The target was a bacterial manganese transport regulator, a metal-sensing transcription factor. The site lay mostly on loops, where a hydrophobic patch was bordered by polar residues and by side chains from neighbouring helices.

Target sequence: MRSRNQEDYLRAIYCLYEEKKTGVKSSDISKYLEVSRASVSEMLKKLSGKQLVICEPYSLVILTKKGYDESLELTYKHRIIEVFLEDVLKCPDDTIHEEAHALEHAFSLDAVKRLEKLLKNPVICPDGKHIPKFK

The starting design was a 94-residue minibinder: MKKLSKKILDEILEEVEKSLEKIQKESPDDKELKKLVKEVKKLIKEAKKADKEKKQKLYEKIIDELNDFKKIDPKNHDKIARLILKVGNMAMEQ

A model of the two together, with the target as the first chain:
Amino acid sequence: MRSRNQEDYLRAIYCLYEEKKTGVKSSDISKYLEVSRASVSEMLKKLSGKQLVICEPYSLVILTKKGYDESLELTYKHRIIEVFLEDVLKCPDDTIHEEAHALEHAFSLDAVKRLEKLLKNPVICPDGKHIPKFK
Amino acid sequence: MKKLSKKILDEILEEVEKSLEKIQKESPDDKELKKLVKEVKKLIKEAKKADKEKKQKLYEKIIDELNDFKKIDPKNHDKIARLILKVGNMAMEQ
Repeated sequence: MRSRNQEDYLRAIYCLYEEKKTGVKSSDISKYLEVSRASVSEMLKKLSGKQLVICEPYSLVILTKKGYDESLELTYKHRIIEVFLEDVLKCPDDTIHEEAHALEHAFSLDAVKRLEKLLKNPVICPDGKHIPKFK
Repeated sequence: MKKLSKKILDEILEEVEKSLEKIQKESPDDKELKKLVKEVKKLIKEAKKADKEKKQKLYEKIIDELNDFKKIDPKNHDKIARLILKVGNMAMEQ
């Protein structure tokens, strides 16, 4: 059973915002992470208290600058590691996201940057999404 | 039981306009920022006059310009993000 921590939410909000830039519905976060609406509400209060999101009285959520910067770094690491898992390790498609999530905490940013060079600077991750330029 | 009136919608758009004007005054020589503020003001004026269907498209265009604004003026990111949220909520309630 997969843990739904703060980083999962930040990446989810980032990914959902990439598709539609009007703000992210809390219901879409619930669907994306496969968690209850109550769990989403509780975590959004925590993230708001840490100044990572803005989600005042309406249901839409948007990242603050701090939340965006953290989400961008997480997404960059995650997507580079996904390329490694797919292209080098040949991991099954249905395991890549969870493996990348576990490994992103083990790799330093410097290690991921070296991995990016080894992979010849990929632009697109296995899901066809753009790998954010970090730095 | 309709709650959102044209008056309330127009007041939100005026808040967006005034917030952007204040930000621009802090950087009066920034030509790119000045151009974006002018474009958003034009879209707001059009939105106040438009019918419901055309208002929706104009709100989306305003959000596009605000996202560009956020990229070129990152020190005001959170202020602009709050404006995006307000306009986005207006667009969702139609």

All structures and effects described here were computed, not measured by experiment. The binder laid its fourth helix across the target's Ile54, Leu60 and Ile62, while its third helix reached the target's Tyr17, Lys21 and Thr22. Each variant was made from, and compared with, the best design so far.

The first variant changed Pro74 to Asp in a binder loop and Asn89 to Leu in helix 4. The old residues only grazed the target's Lys65 and Leu60, respectively. Introducing these edits was predicted to lower binding, and they were dropped. Asp74 formed a salt bridge with Lys65, and Leu89 rested against the target's Tyr58 and Leu60, so the contacts did not explain the loss.

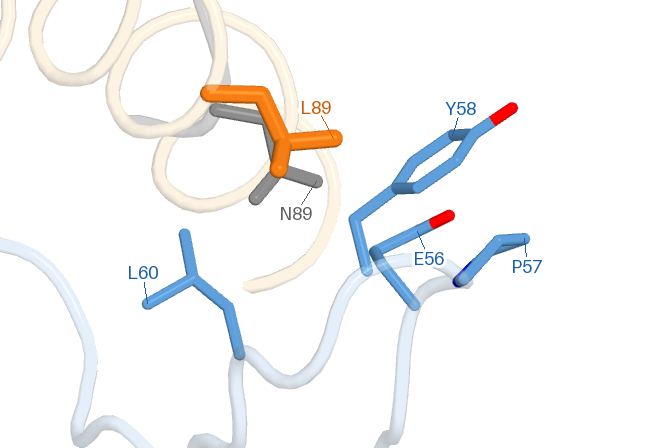
Asn89 to Leu, with the old side chain gray, the new one orange and target residues Glu56, Pro57, Tyr58 and Leu60 blue. Only one of the repeated predictions is pictured each time, with dashes for its possible hydrogen bonds; the description keeps to bonds found in a majority of the models.

Ala81 to Leu and Leu85 to Val altered the middle of helix 4, where Ala81 sat on the target's Ile62 and Leu85 on its Ile54 and Leu60. In the prediction, this pair seemed to hurt binding badly. No reliable complex emerged. Perhaps leucine crowded a close approach while valine fell short of the patch.

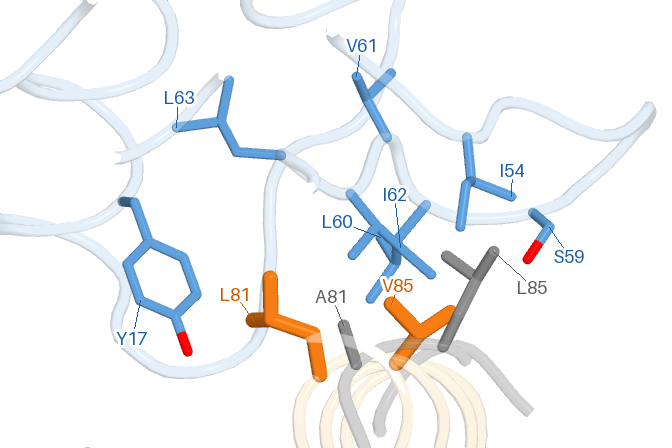
Ala81 to Leu and Leu85 to Val by target Ile54, Leu60 and Ile62.

His77 to Ser and Asp78 to Gln replaced residues near the start of helix 4, both of which touched the target's Thr64 and hydrogen-bonded to its Lys65 backbone. With these applied, modelled binding was greatly reduced. The binder had no dependable position, possibly because those hydrogen bonds had anchored this end of the helix.

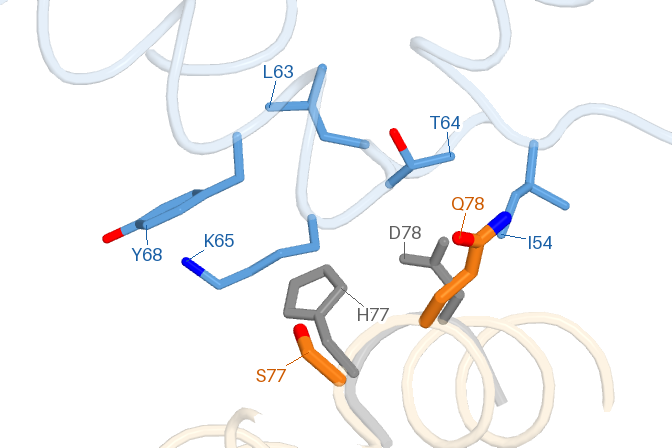
His77 to Ser and Asp78 to Gln, superposed on the earlier pose, by target Thr64, Lys65 and Tyr68.

Next came Leu85 to Met, over the hydrophobic patch, and Gly88 to Val, a turn further along, where the glycine skimmed the target's Thr22 and Leu60. Once these were introduced, the design became a much weaker binder in the model. Its placement was uncertain, and I suspect there was little room for a branched side chain at 88.

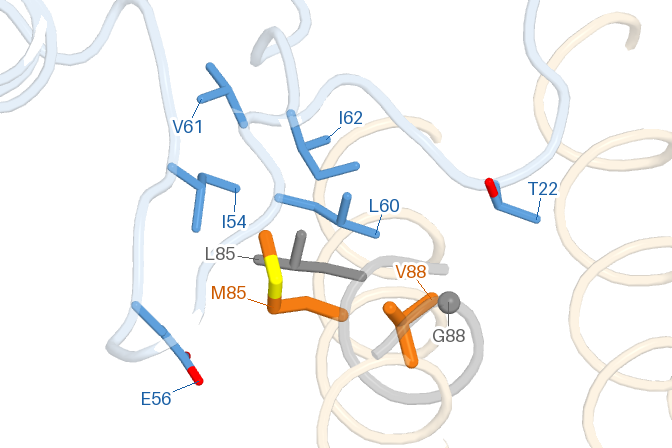
Leu85 to Met and Gly88 to Val by target Thr22, Ile54 and Leu60.

The same positions, facing the same target residues, were then edited Leu85 to Ile and Gly88 to Met. Introducing this pair was expected to lower binding sharply. Again no convincing pose formed. Isoleucine preserved the hydrophobicity, so its branching or the added bulk at 88 seemed the likelier problem.

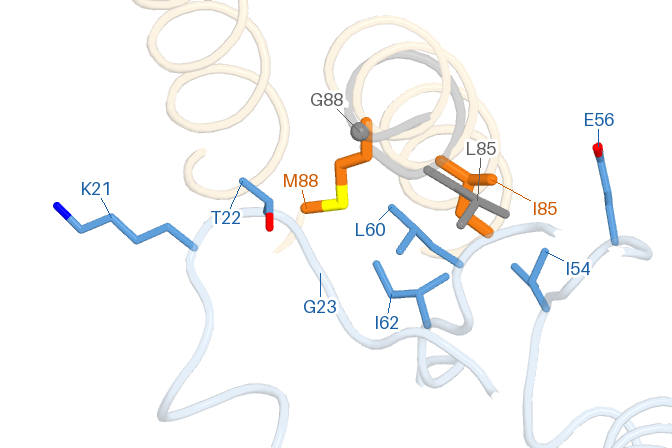
Leu85 to Ile and Gly88 to Met by target Thr22, Leu60 and Ile62.

His77 to Glu and Asn89 to Glu put acids where the binder had touched the target's Thr64 and Lys65 and brushed its Leu60. The edits seemed to hurt predicted binding severely, leaving no trustworthy complex. Despite the nearby lysine, glutamate may have been a poor substitute for a ring at 77.

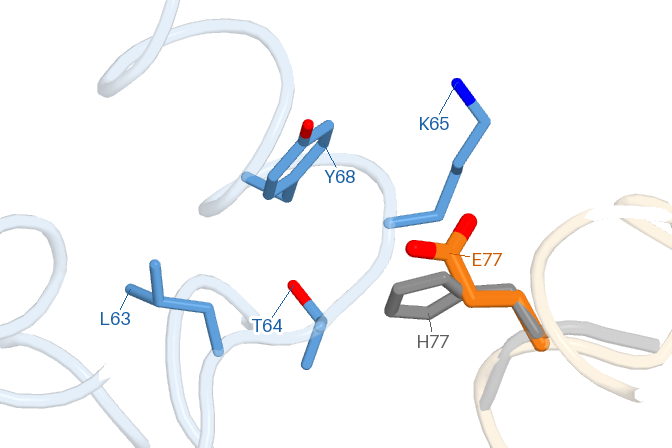
His77 to Glu, superposed on the earlier pose, by target Thr64, Lys65 and Tyr68.

Met1 to Ser, at the binder's N-terminus, came with Asp68 to Leu in helix 3. Neither old residue made lasting contact with the target. With both applied, predicted binding was enhanced, and this became the best design so far. The new residues made no lasting contact either, although the binder's Asn89 gained a hydrogen bond to the target's Ser59. Leucine favors helices more than aspartate does and may have steadied the fold, but neither edit was tested alone.

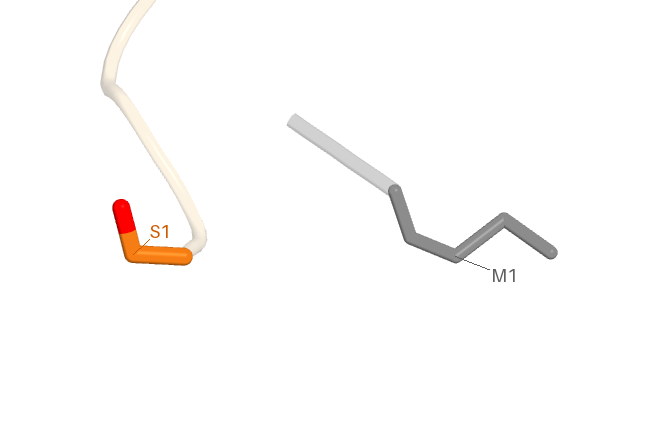
Met1 to Ser, with the old binder superposed on the new pose and no target residue close enough to draw.

Asp78 to Asn removed the charge from a residue bonded to the target's Lys65 backbone, while Leu85 to Phe enlarged one now touching the target's Ile54, Leu60 and Ile62. Once edited, the design became a far weaker predicted binder. It could not be placed reliably. An amide may have accepted the hydrogen bond less well, or the ring may have fitted the patch poorly.

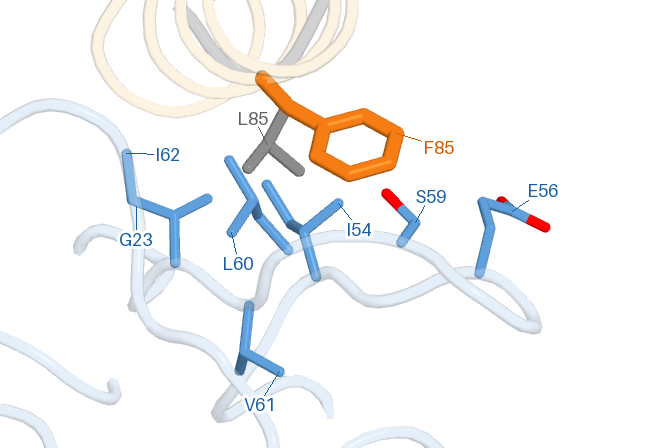
Leu85 to Phe, superposed on the earlier pose, by target Ile54, Leu60 and Ile62.

Ile84 to Tyr and Leu85 to Arg changed helix 4 neighbours that both leaned on the target's Ile62. Introducing them lowered computed binding steeply, with no clear docking. Larger, more polar side chains probably suited this aliphatic surface badly.

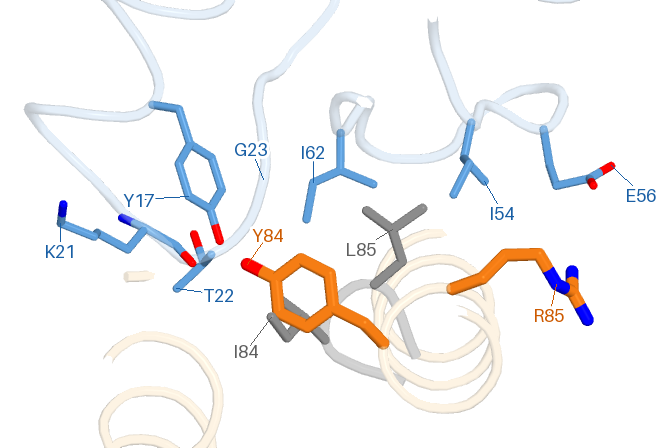
Ile84 to Tyr and Leu85 to Arg, superposed on the earlier pose, by target Tyr17, Ile54 and Ile62.

Lys70 to Met, in helix 3, was paired with His77 to Trp. The lysine grazed the target's Tyr17 and Ile62. The histidine lay against the target's Thr64, Lys65 and Tyr68 and hydrogen-bonded to its backbone at Leu63 and Lys65. This pair seemed to help modelled binding, and both edits were carried forward. Trp77 kept the same packing partners and the Leu63 bond but lost the Lys65 bond, while Met70 only brushed Tyr17. The broader ring may have covered the site better, or removing a charge beside the hydrophobic patch may have helped.

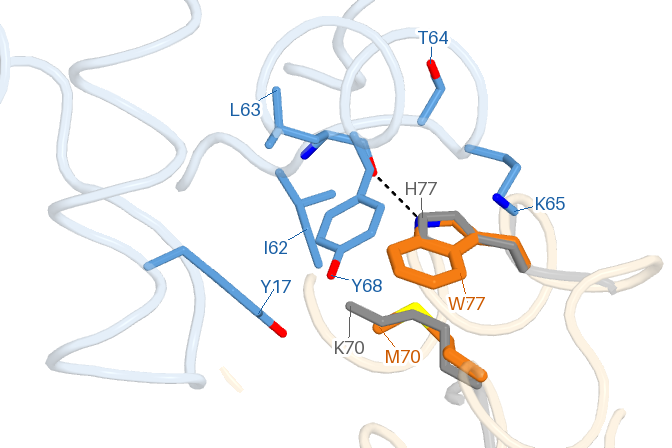
Lys70 to Met and His77 to Trp by target Tyr17, Leu63, Lys65 and Tyr68.

Asp78 to Asn and Ala81 to Leu were then combined, at the contacts with the target's Thr64, Lys65 and Ile62. With these applied, expected binding was much reduced, and no pose was credible. Both edits had also fared poorly with other partners, consistent with a preference for an acid at 78 and a small residue at 81.

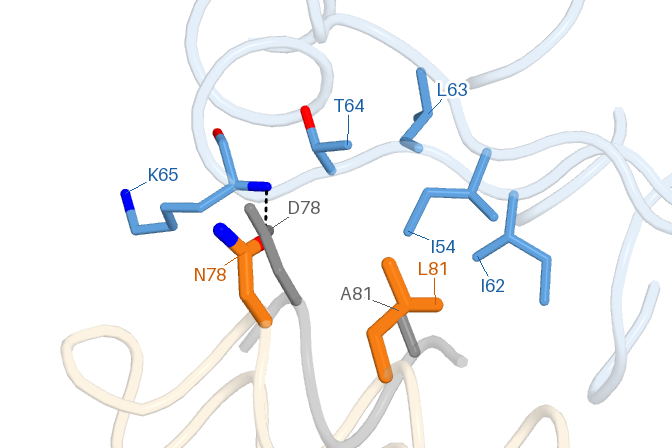
Asp78 to Asn and Ala81 to Leu by target Ile62, Thr64 and Lys65.

Leu85 to Phe was next tried with Gly88 to Ala. The leucine nestled among the target's Ile54, Leu60, Val61 and Ile62, and the glycine lay just within reach of its Thr22 and Leu60. Once these were introduced, the design was modelled as a much weaker binder. Phe85 retained Ile62 but otherwise met the target's Cys55 and Glu56, and Ala88 merely skimmed Leu60. The binder's Asn67 and Ala81 also lost packing, suggesting that the extra bulk had displaced it.

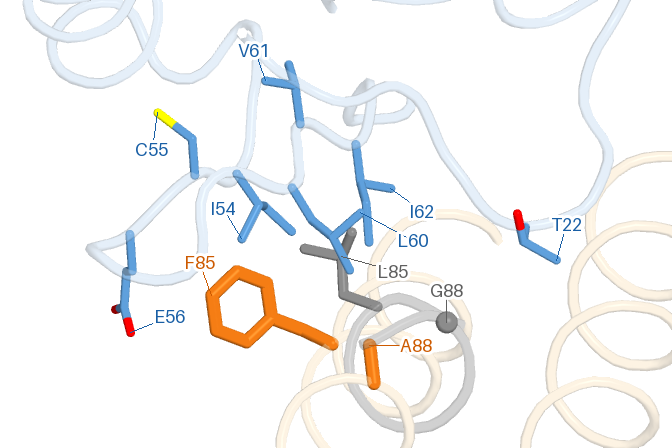
Leu85 to Phe and Gly88 to Ala by target Cys55, Glu56, Leu60 and Ile62.

Trp77 to His restored the original ring beside the target's Thr64, Lys65 and Tyr68, while Asn89 to Gln lengthened a residue hydrogen-bonded to the target's Ser59 and Leu60 backbone. Introducing both was predicted to leave binding about the same, and the best design so far stood. His77 regained the Lys65 backbone bond, and Gln89 bonded to Ser59 through both its side chain and backbone but left Leu60. Either ring apparently served at 77, unless the two edits offset each other.

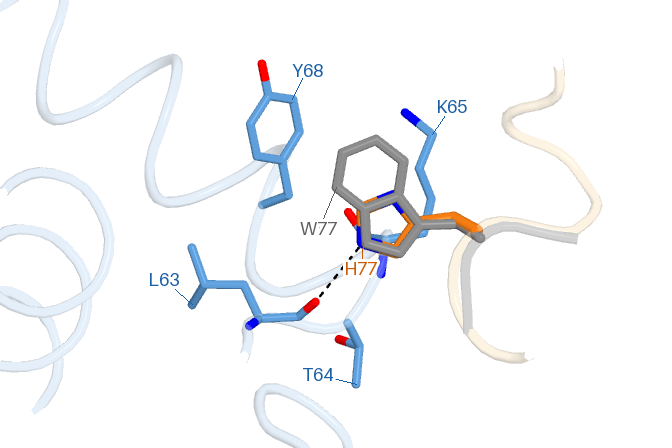
Trp77 to His by target Leu63, Thr64, Lys65 and Tyr68.

Asn67 to Trp replaced a helix 3 residue hydrogen-bonded to the target's Tyr17 and Lys21 backbone, and Ala81 to Trp replaced the methyl group on its Ile62. These seemed to hurt computed binding greatly. No dependable complex was found, plausibly because the asparagine's bonds were lost and an indole could not fit at 81.

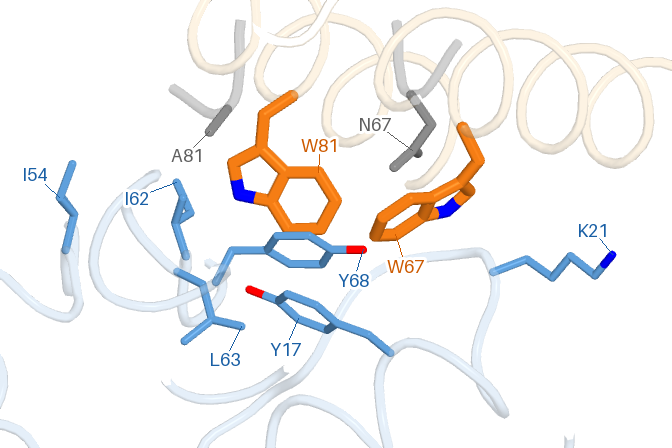
Asn67 to Trp and Ala81 to Trp by target Tyr17, Lys21 and Ile62.

Met70 to Ile and Ala81 to Asn altered a glancing contact with the target's Tyr17 and a close one with its Ile62. With both applied, predicted binding was strongly reduced, and the pose was unresolved. Like the other replacements at 81, asparagine was larger than alanine, and its polarity may have added a penalty.

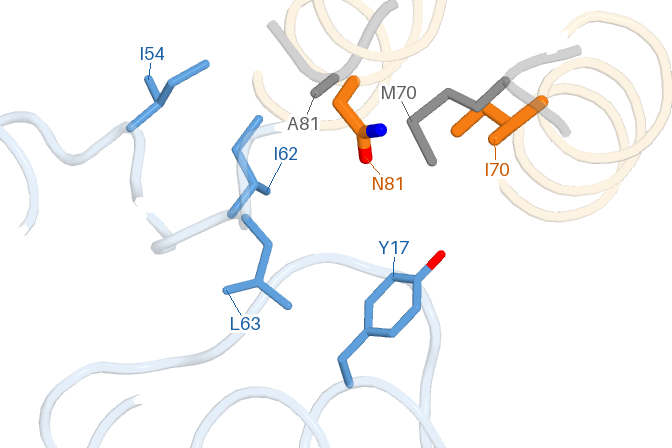
Met70 to Ile and Ala81 to Asn by target Tyr17, Ile54 and Ile62.

Asn67 to Thr and Leu85 to Val shortened the residues that reached the target's Tyr17 and Lys21 and its hydrophobic patch. Once these were introduced, the design became a weaker binder by prediction. Thr67 still touched Tyr17 but made no hydrogen bonds, and Val85 met only the target's Glu56. The binder's Met92 picked up the target's Ser59, but Asn89 lost its hydrogen bonds. The shorter side chains probably could not reach all their former partners.

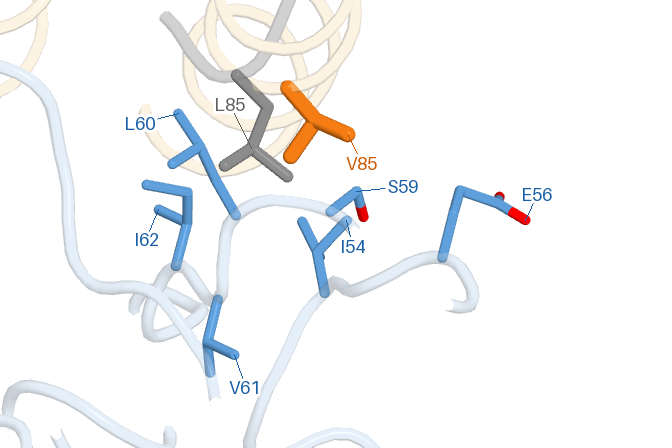
Leu85 to Val by target Ile54, Glu56, Leu60 and Ile62.

Asp78 to Leu and Met92 to Gln changed opposite ends of helix 4, where the aspartate held the target's Thr64 and Lys65 backbone and the methionine lay on its Lys25 and Leu60. Introducing them was computed to lower binding by a large margin. Leu78 touched the target's Ile54 and Thr64 without the hydrogen bond, and Gln92 scarcely reached its Thr22. Salt bridges appeared from the binder's Asp64 and Arg82 to the target's Lys21 and Glu56, respectively, while the binder's Asn67, Arg82 and Ile84 lost packing. The charge pairs apparently did not repay those losses.

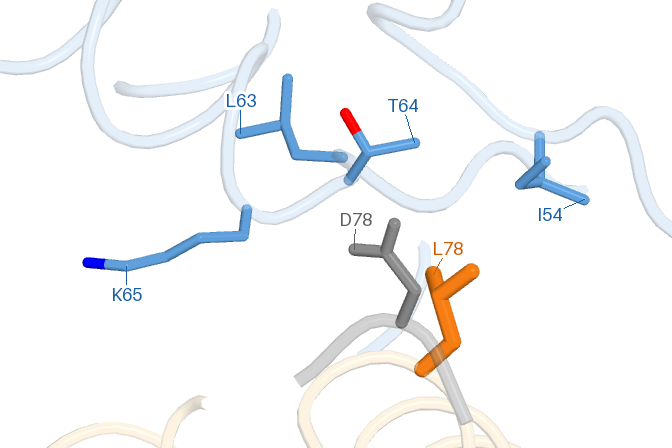
Asp78 to Leu by target Ile54, Thr64 and Lys65.

The best design overall carried Met1 to Ser, Asp68 to Leu, Lys70 to Met and His77 to Trp. It was predicted to bind far better than the start, with a confidently modelled interface.

Final sequence: SKKLSKKILDEILEEVEKSLEKIQKESPDDKELKKLVKEVKKLIKEAKKADKEKKQKLYEKIIDELNLFMKIDPKNWDKIARLILKVGNMAMEQ

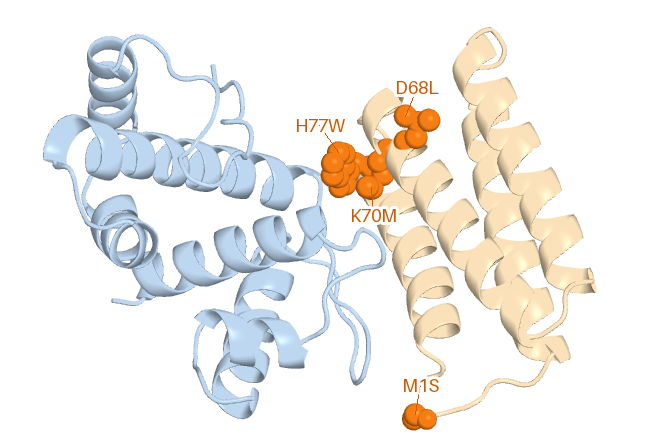
The final complex, with the target pale blue, the binder pale orange and side chains that differ from the start as orange spheres.

Because edits came in pairs, the preferences of single positions remained inferences. The predictions favored a closely fitted helix over the target's Ile54, Leu60 and Ile62, with aliphatic Ile84 and Leu85 flanked by small Ala81 and Gly88 on the binder. At one end they favored a ring at binder position 77, tryptophan or histidine, with Asp78 bonding to the target's backbone. At the other they favored an amide at 89 facing the target's Ser59, and hydrophobic Met92. On helix 3, they favored Asn67 for its bonds to the target's Tyr17 and Lys21, and accommodated the peripheral Leu68 and Met70. They disfavored variants that enlarged 81 or 88, reshaped Leu85, removed the acid at 78, or gained salt bridges at the expense of central packing.